# Nanobody Design Against Steinernema Dynein Light Chain

The target is dynein light chain from Steinernema: MARFFESTRNLAGAEIEVKKVHMDSETRRAVTETVAESLHELPRVDFYRELSRRIKSTMDRRFGSPWHCVVGERFACNTSNDGHGYIHLKVGPYLHVIVYKTSPGPPKRTSANDKSKH

The starting nanobody, numbered sequentially along its chain, is: QVQLVESGGGLVQAGGSLRLSCAASGRTSSIAAMGWFRQAPGKEREFVAAIEVKYGIRYYADSVKGRFTISRDNAKNTVYLQMNSLKPEDTAVYYCAASTNWDGINEDPNAYAYWGQGTQVTVSS

In silico complex, binder last:
Amino acid sequence: MARFFESTRNLAGAEIEVKKVHMDSETRRAVTETVAESLHELPRVDFYRELSRRIKSTMDRRFGSPWHCVVGERFACNTSNDGHGYIHLKVGPYLHVIVYKTSPGPPKRTSANDKSKH
Amino acid sequence: QVQLVESGGGLVQAGGSLRLSCAASGRTSSIAAMGWFRQAPGKEREFVAAIEVKYGIRYYADSVKGRFTISRDNAKNTVYLQMNSLKPEDTAVYYCAASTNWDGINEDPNAYAYWGQGTQVTVSS
């Protein structure tokens, strides 16, 4: 019990394992690198909240919304993603990260000037 | 430009353990990932495990999860495969592989540019 609890609190240098992935290489790297960098950069206070926020923000900005992220130690998860993206990471002995994309909303309407410039 | 040499194979009883090593030499700074594949007689080469060099991201085939552990010694450019709870179906030639351009298909042998000669692992029942 104490070892389990202490391992969760000491995430510096934690090993990252891809448990399952249905993502292209660029998208996968964005998630895994964000996690790896966050282990060194984010403070331990509210780490799970800040990690999930940073992952979702990064993925929405780079690849378009909506992305979703769950970070925790003990949970069950069943999602209806549309097959565009899903990854499950294990970080150290106890932390799990699920990142997935659902179907995008309707395309944002482009401006008329944008069409004329291409 | 990269040479890979495996060691540590052999004969072991079911339930036993072996530790494989793969030492990289030559232009090792170009290596982005290292991994292990295996090939049993009459079967296609099968992904076992891989480790990405920059962040140490680890990948495992479902058939070995919980039993095998990949690790890397950065100072020696050596990757290890600790194989525990071995089963007769783990019997194969194990190959070390390295990629210089890690574009994310770690299970595809065509993603790996360099290969070792292989080491035989035999698990008796």

All structures and binding effects described here are computed predictions rather than measurements.

## CDR2 position 57 and the CDR3 loop

The first mutant, I57→G/G104→Q, is predicted to impair binding severely. The binder's I57 rests against target I16 and T32, while G104 only grazes target S25 and R28. The mutant cannot be placed reliably on the target. Glycine may leave a cavity where isoleucine sat, although the two changes cannot be separated. The starting design remains the incumbent, the best so far.

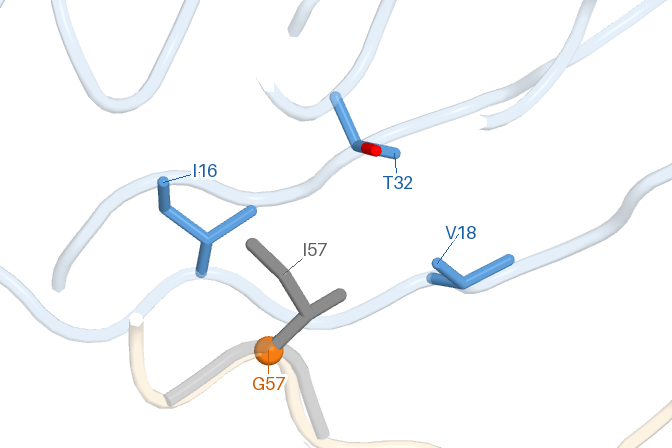
I57→G laid onto the earlier design's pose, with the old side chain gray, the new one orange, and target I16, V18 and T32 blue. Here and below, any dashes link polar atoms that lie close in one sampled model; only those that persist from model to model count as bonds in the text.

G104→S alone leaves predicted binding about the same. Serine makes no lasting contact, while binder W102 settles against target R29. Glycine's faint touch on the helix appears dispensable, and the change is not kept.

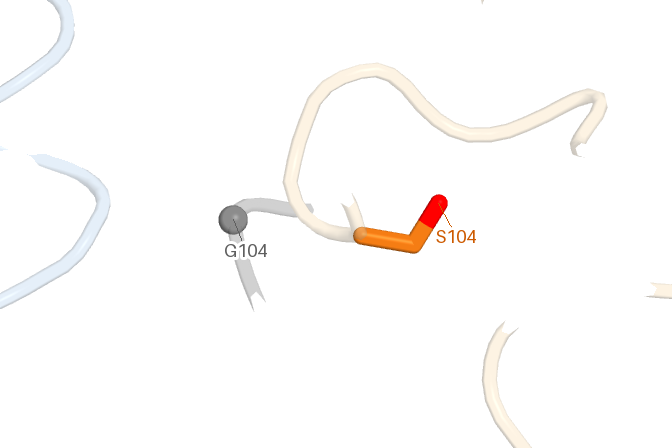
G104→S, with the old binder laid onto the new pose and no target residue near enough to draw.

With E107→Y, expected affinity is again essentially unchanged. The glutamate has no stable partner in this design, and tyrosine merely brushes target V21. Binder W102 again meets target R29, but the incumbent stands.

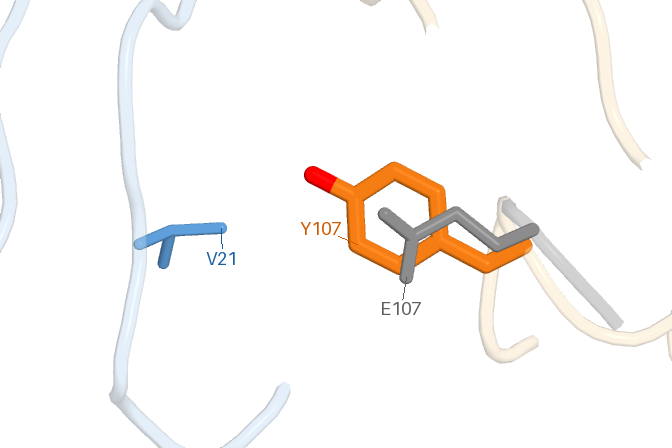
E107→Y beside target V21.

## CDR2 against the target helix

Y55→P brings a large predicted loss. The binder's tyrosine lies across helical target residues E33, A36 and E37 and hydrogen-bonds to E37, whereas the mutant finds no dependable pose. Proline offers little reach and constrains the backbone, either of which could disrupt this part of CDR2.

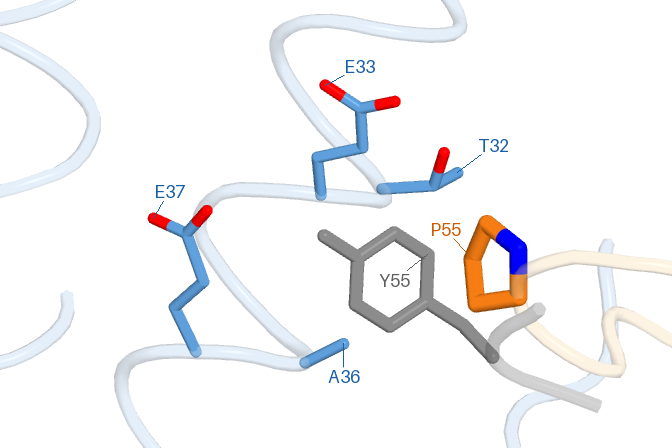
Y55→P with target T32, E33, A36 and E37.

For Y55→R, the modelled interface is about as good as the incumbent's. Arginine gives up the packing on target E33 and E37 but still touches A36 and forms a salt bridge with E37. Binder D103 also pairs with target R28. Charge pairing plausibly offsets the lost ring, and Y55 stays.

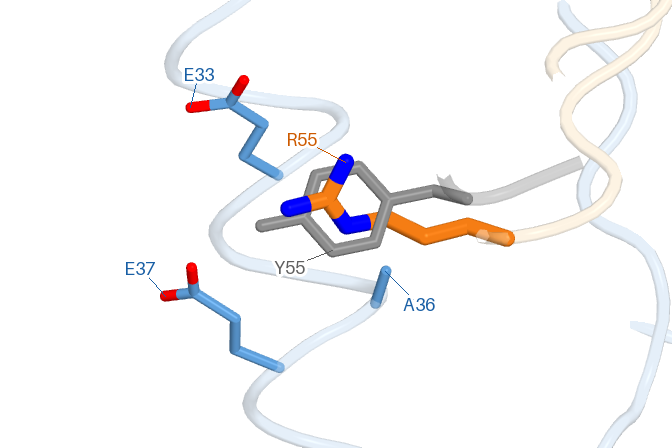
Y55→R with target E33, A36 and E37.

Under I57→L/N106→R, the modelled interface deteriorates sharply. No reliable pose remains to replace the packing of binder I57 on target I16 and T32, and N106 had no regular contact to lose. Leucine branches farther from the backbone than isoleucine and may fit poorly, but the new arginine could also be responsible.

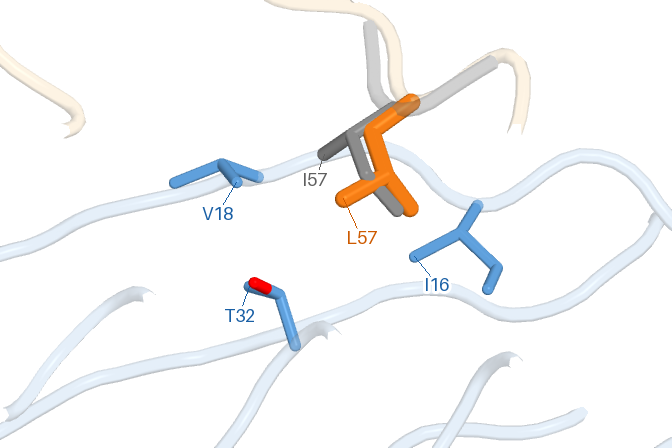
I57→L laid onto the earlier design's pose, with target I16, V18 and T32.

E52→D/I57→V is predicted to improve binding and becomes the incumbent. Valine keeps the contacts with target I16 and T32, while neither acid at position 52 holds a partner at this stage. Elsewhere, binder Y59 reaches target V21, W102 leans on target R29, and E107 forms a salt bridge with target R28. The shorter side chains may let the nanobody seat more closely, though neither change can be credited alone.

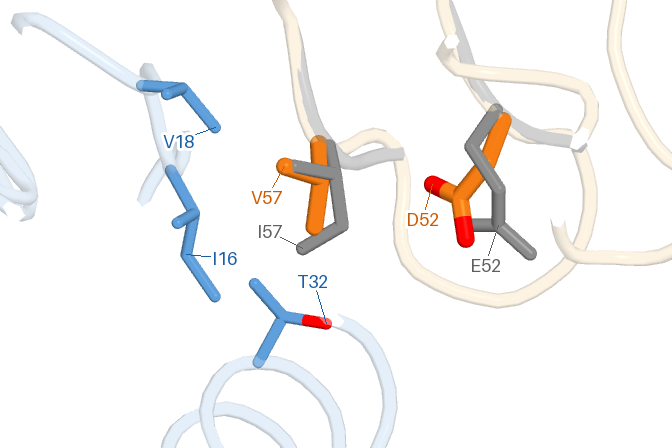
I57→V and E52→D with target I16, V18 and T32.

## CDR2 along the target strand

Y59→M yields a predicted gain and is carried forward. Tyrosine touches target V18 and V21, whereas methionine touches only V18, and binder D103 gains a hydrogen bond to target S25. A flexible, nonpolar side chain may suit the valine surface better than a rigid ring, perhaps also letting CDR3 settle.

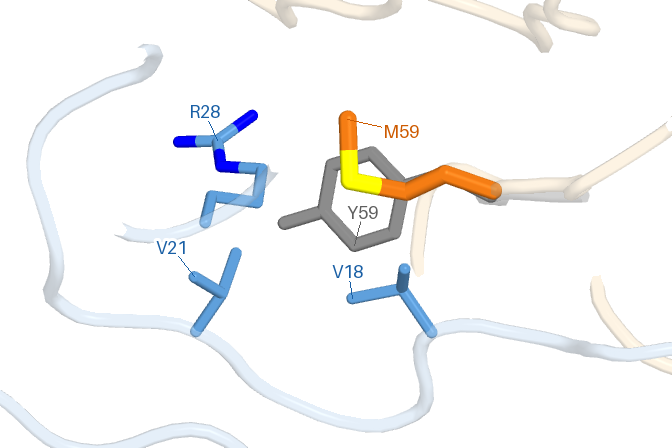
Y59→M with target V18, V21 and R28.

The mutant Y55→K/R58→M is expected to reduce affinity greatly. Binder Y55 by now hydrogen-bonds to both target E33 and E37 as well as covering the helix, but lysine scarcely reaches A36. Methionine keeps the backbone hydrogen bonds from R58 to target I16 and V18 and rests on E15 and E17, but loses the salt bridge to E15. The bond from binder D103 to target S25 also disappears. Weakened helix contact is a plausible cause, although it is not tested separately, and the incumbent is retained.

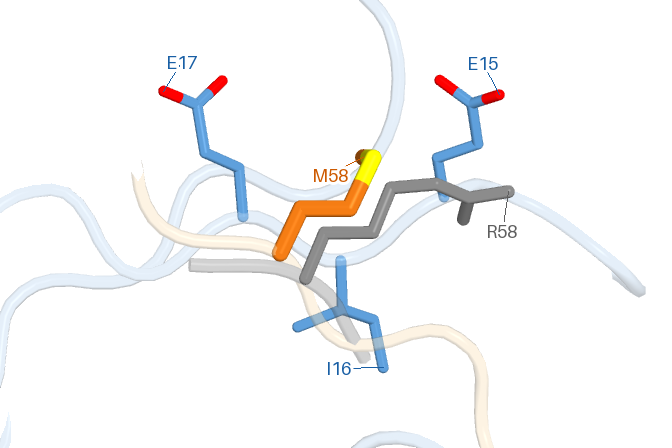
R58→M with target E15, I16 and E17.

## Both loops around the helix

The modelled interface improves with W102→K/D108→E, which becomes the incumbent. Tryptophan lies against target E26 and R29, with a backbone hydrogen bond to R29, while lysine hardly touches R29. Neither acid at position 108 engages the target consistently. The contacts do not explain this gain.

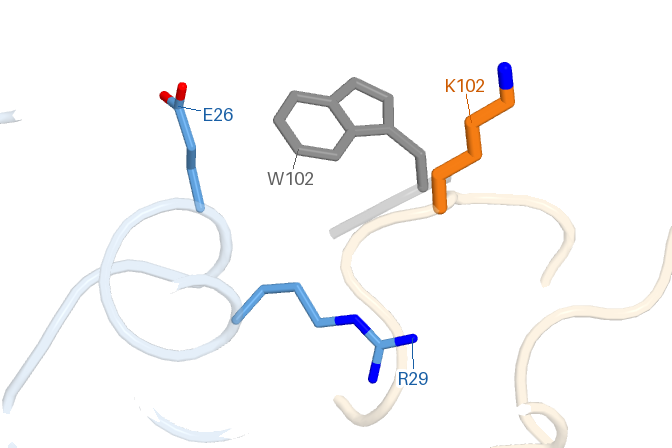
W102→K with target E26 and R29.

Y55→F/G56→L has no appreciable effect on predicted binding and is set aside. Phenylalanine preserves the packing on target R29, E33, A36 and E37 without the hydroxyl's hydrogen bonds. Leucine, like glycine, only skims target I16. This suggests that the ring's coverage matters more than its hydroxyl.

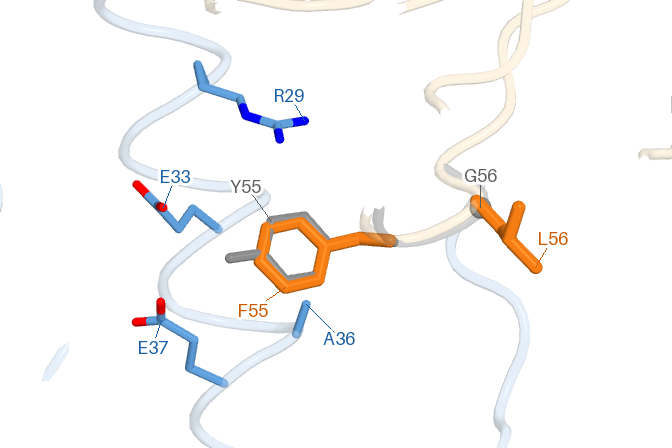
Y55→F and G56→L with target R29, E33, A36 and E37.

E107→D is predicted to impair binding, so glutamate stays. Its salt bridge to target R28 is lost, probably because aspartate is one methylene too short. The earlier tolerance of tyrosine here comes from a design in which that bridge had not formed.

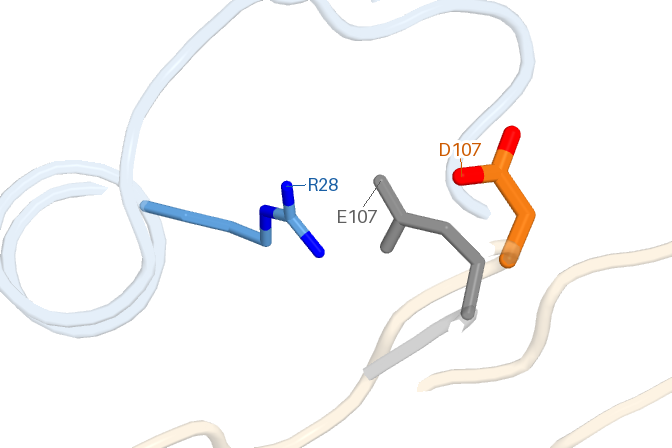
E107→D with target R28.

A large predicted loss follows D52→S/V57→L. In the incumbent, binder D52 has acquired a salt bridge to target R29, which serine cannot replace. Leucine touches target V18 in addition to I16 and T32, and the nanobody shifts on the target. Crowding at position 57 would fit both leucine mutants, but the missing charge may contribute, and neither change is kept.

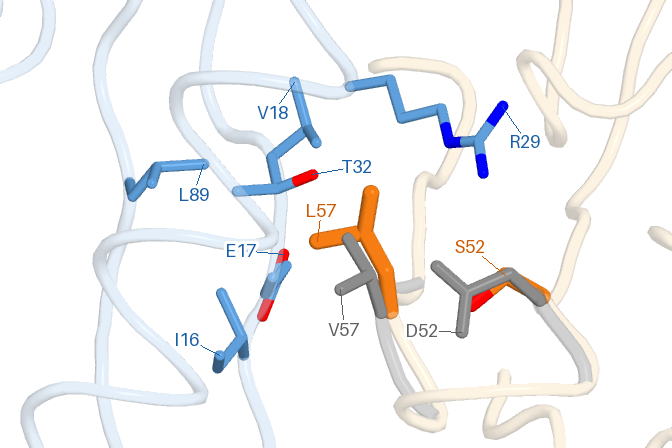
V57→L and D52→S with target I16, E17, V18, R29, T32 and L89.

## The strand edge and neighbouring contacts

Expected affinity holds roughly level with R58→Q, and the incumbent is unchanged. Glutamine loses both the packing and the salt bridge with target E15 but preserves the backbone hydrogen bonds to I16 and V18. The charge therefore seems dispensable, which also points toward position 55 in the earlier Y55→K/R58→M result.

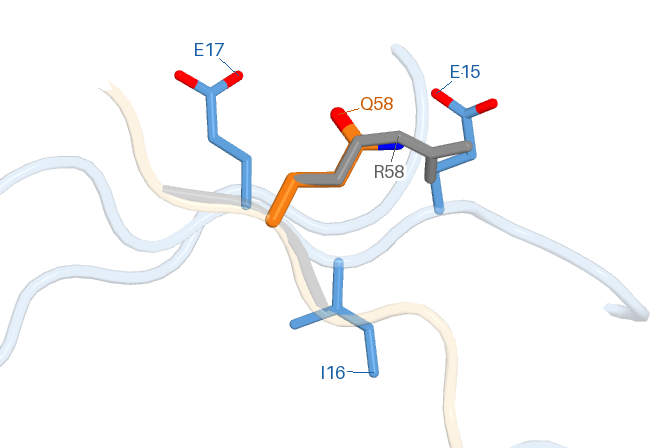
R58→Q with target E15, I16 and E17.

R58→P is expected to reduce affinity drastically, and no credible pose emerges. Proline lacks the amide hydrogen used in strand pairing and restricts backbone shape. Set beside glutamine, it suggests that the main-chain bonds to target I16 and V18 are this position's essential contribution.

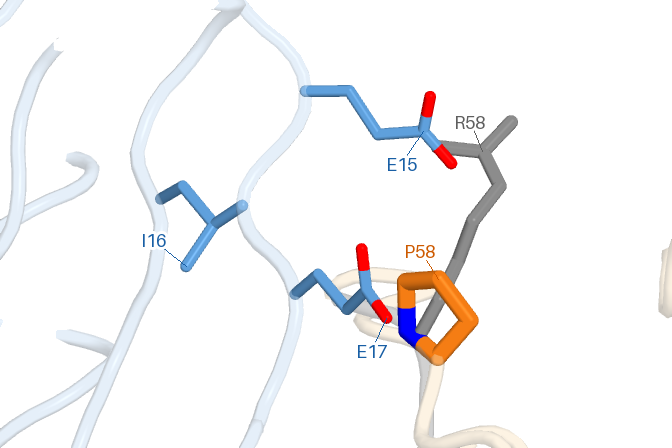
R58→P with target E15, I16 and E17.

With V57→I/K102→W, which restores two starting residues, the modelled interface deteriorates. Isoleucine touches the same target residues as valine, I16 and T32, while tryptophan regains a backbone hydrogen bond to target R29, which lysine only grazes. These contacts do not account for the loss. The incumbent's pair is preferred, without showing which residue matters more.

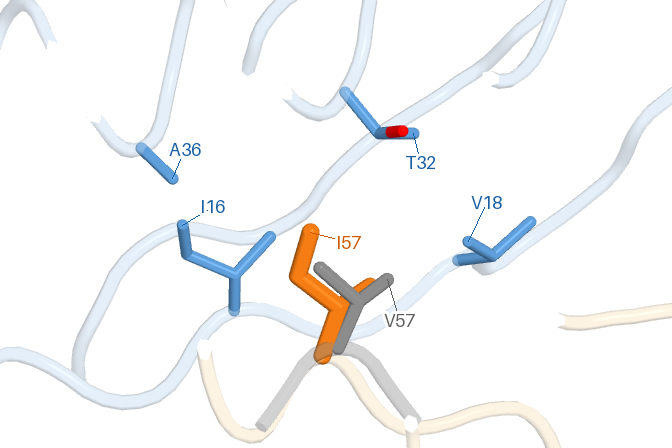
V57→I with target I16, V18, T32 and A36.

## What the target wants from a binder

The best design carries E52→D/I57→V/Y59→M/W102→K/D108→E. It has a confidently modelled interface and is predicted to bind far better than the start.

Its sequence is: QVQLVESGGGLVQAGGSLRLSCAASGRTSSIAAMGWFRQAPGKEREFVAAIDVKYGVRMYADSVKGRFTISRDNAKNTVYLQMNSLKPEDTAVYYCAASTNKDGINEEPNAYAYWGQGTQVTVSS

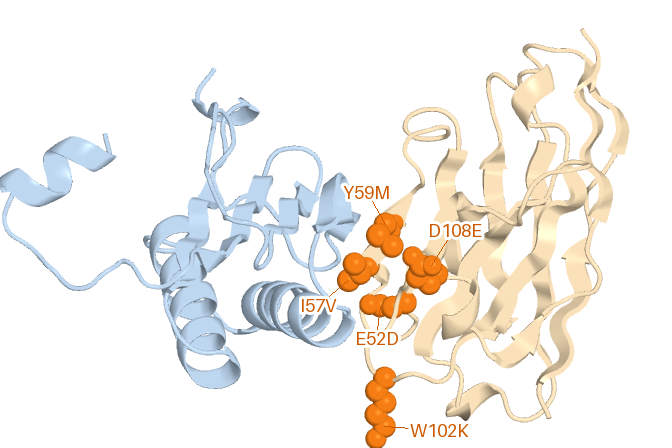
The final complex, with the target pale blue, the binder pale orange, and side chains that differ from the start as orange spheres.

Along the target strand, the predictions favor a binder backbone at position 58 that can pair with I16 and V18, with either arginine or glutamine as the side chain. They favor a compact valine at 57 against target I16 and T32, and methionine at 59 against target V18. Framework residues, untested here, extend this edge: Y60 rests on target E17, and K65 hydrogen-bonds to the backbone of target K19.

On the helix, the predictions favor an aromatic ring at 55 across target R29, E33, A36 and E37, with arginine a comparable option in the starting design. Acidic binder residues complete the site: D52 pairs with target R29, D103 meets target S25 and E26, and position 107 needs glutamate's length to reach target R28. K102 and E108 are favored as a pair, for reasons the contacts leave open.

The predictions argue against proline at 55 or 58 and aspartate at 107. Glycine or leucine at 57, lysine at 55 and serine at 52 also warrant caution, although each appears only alongside another change.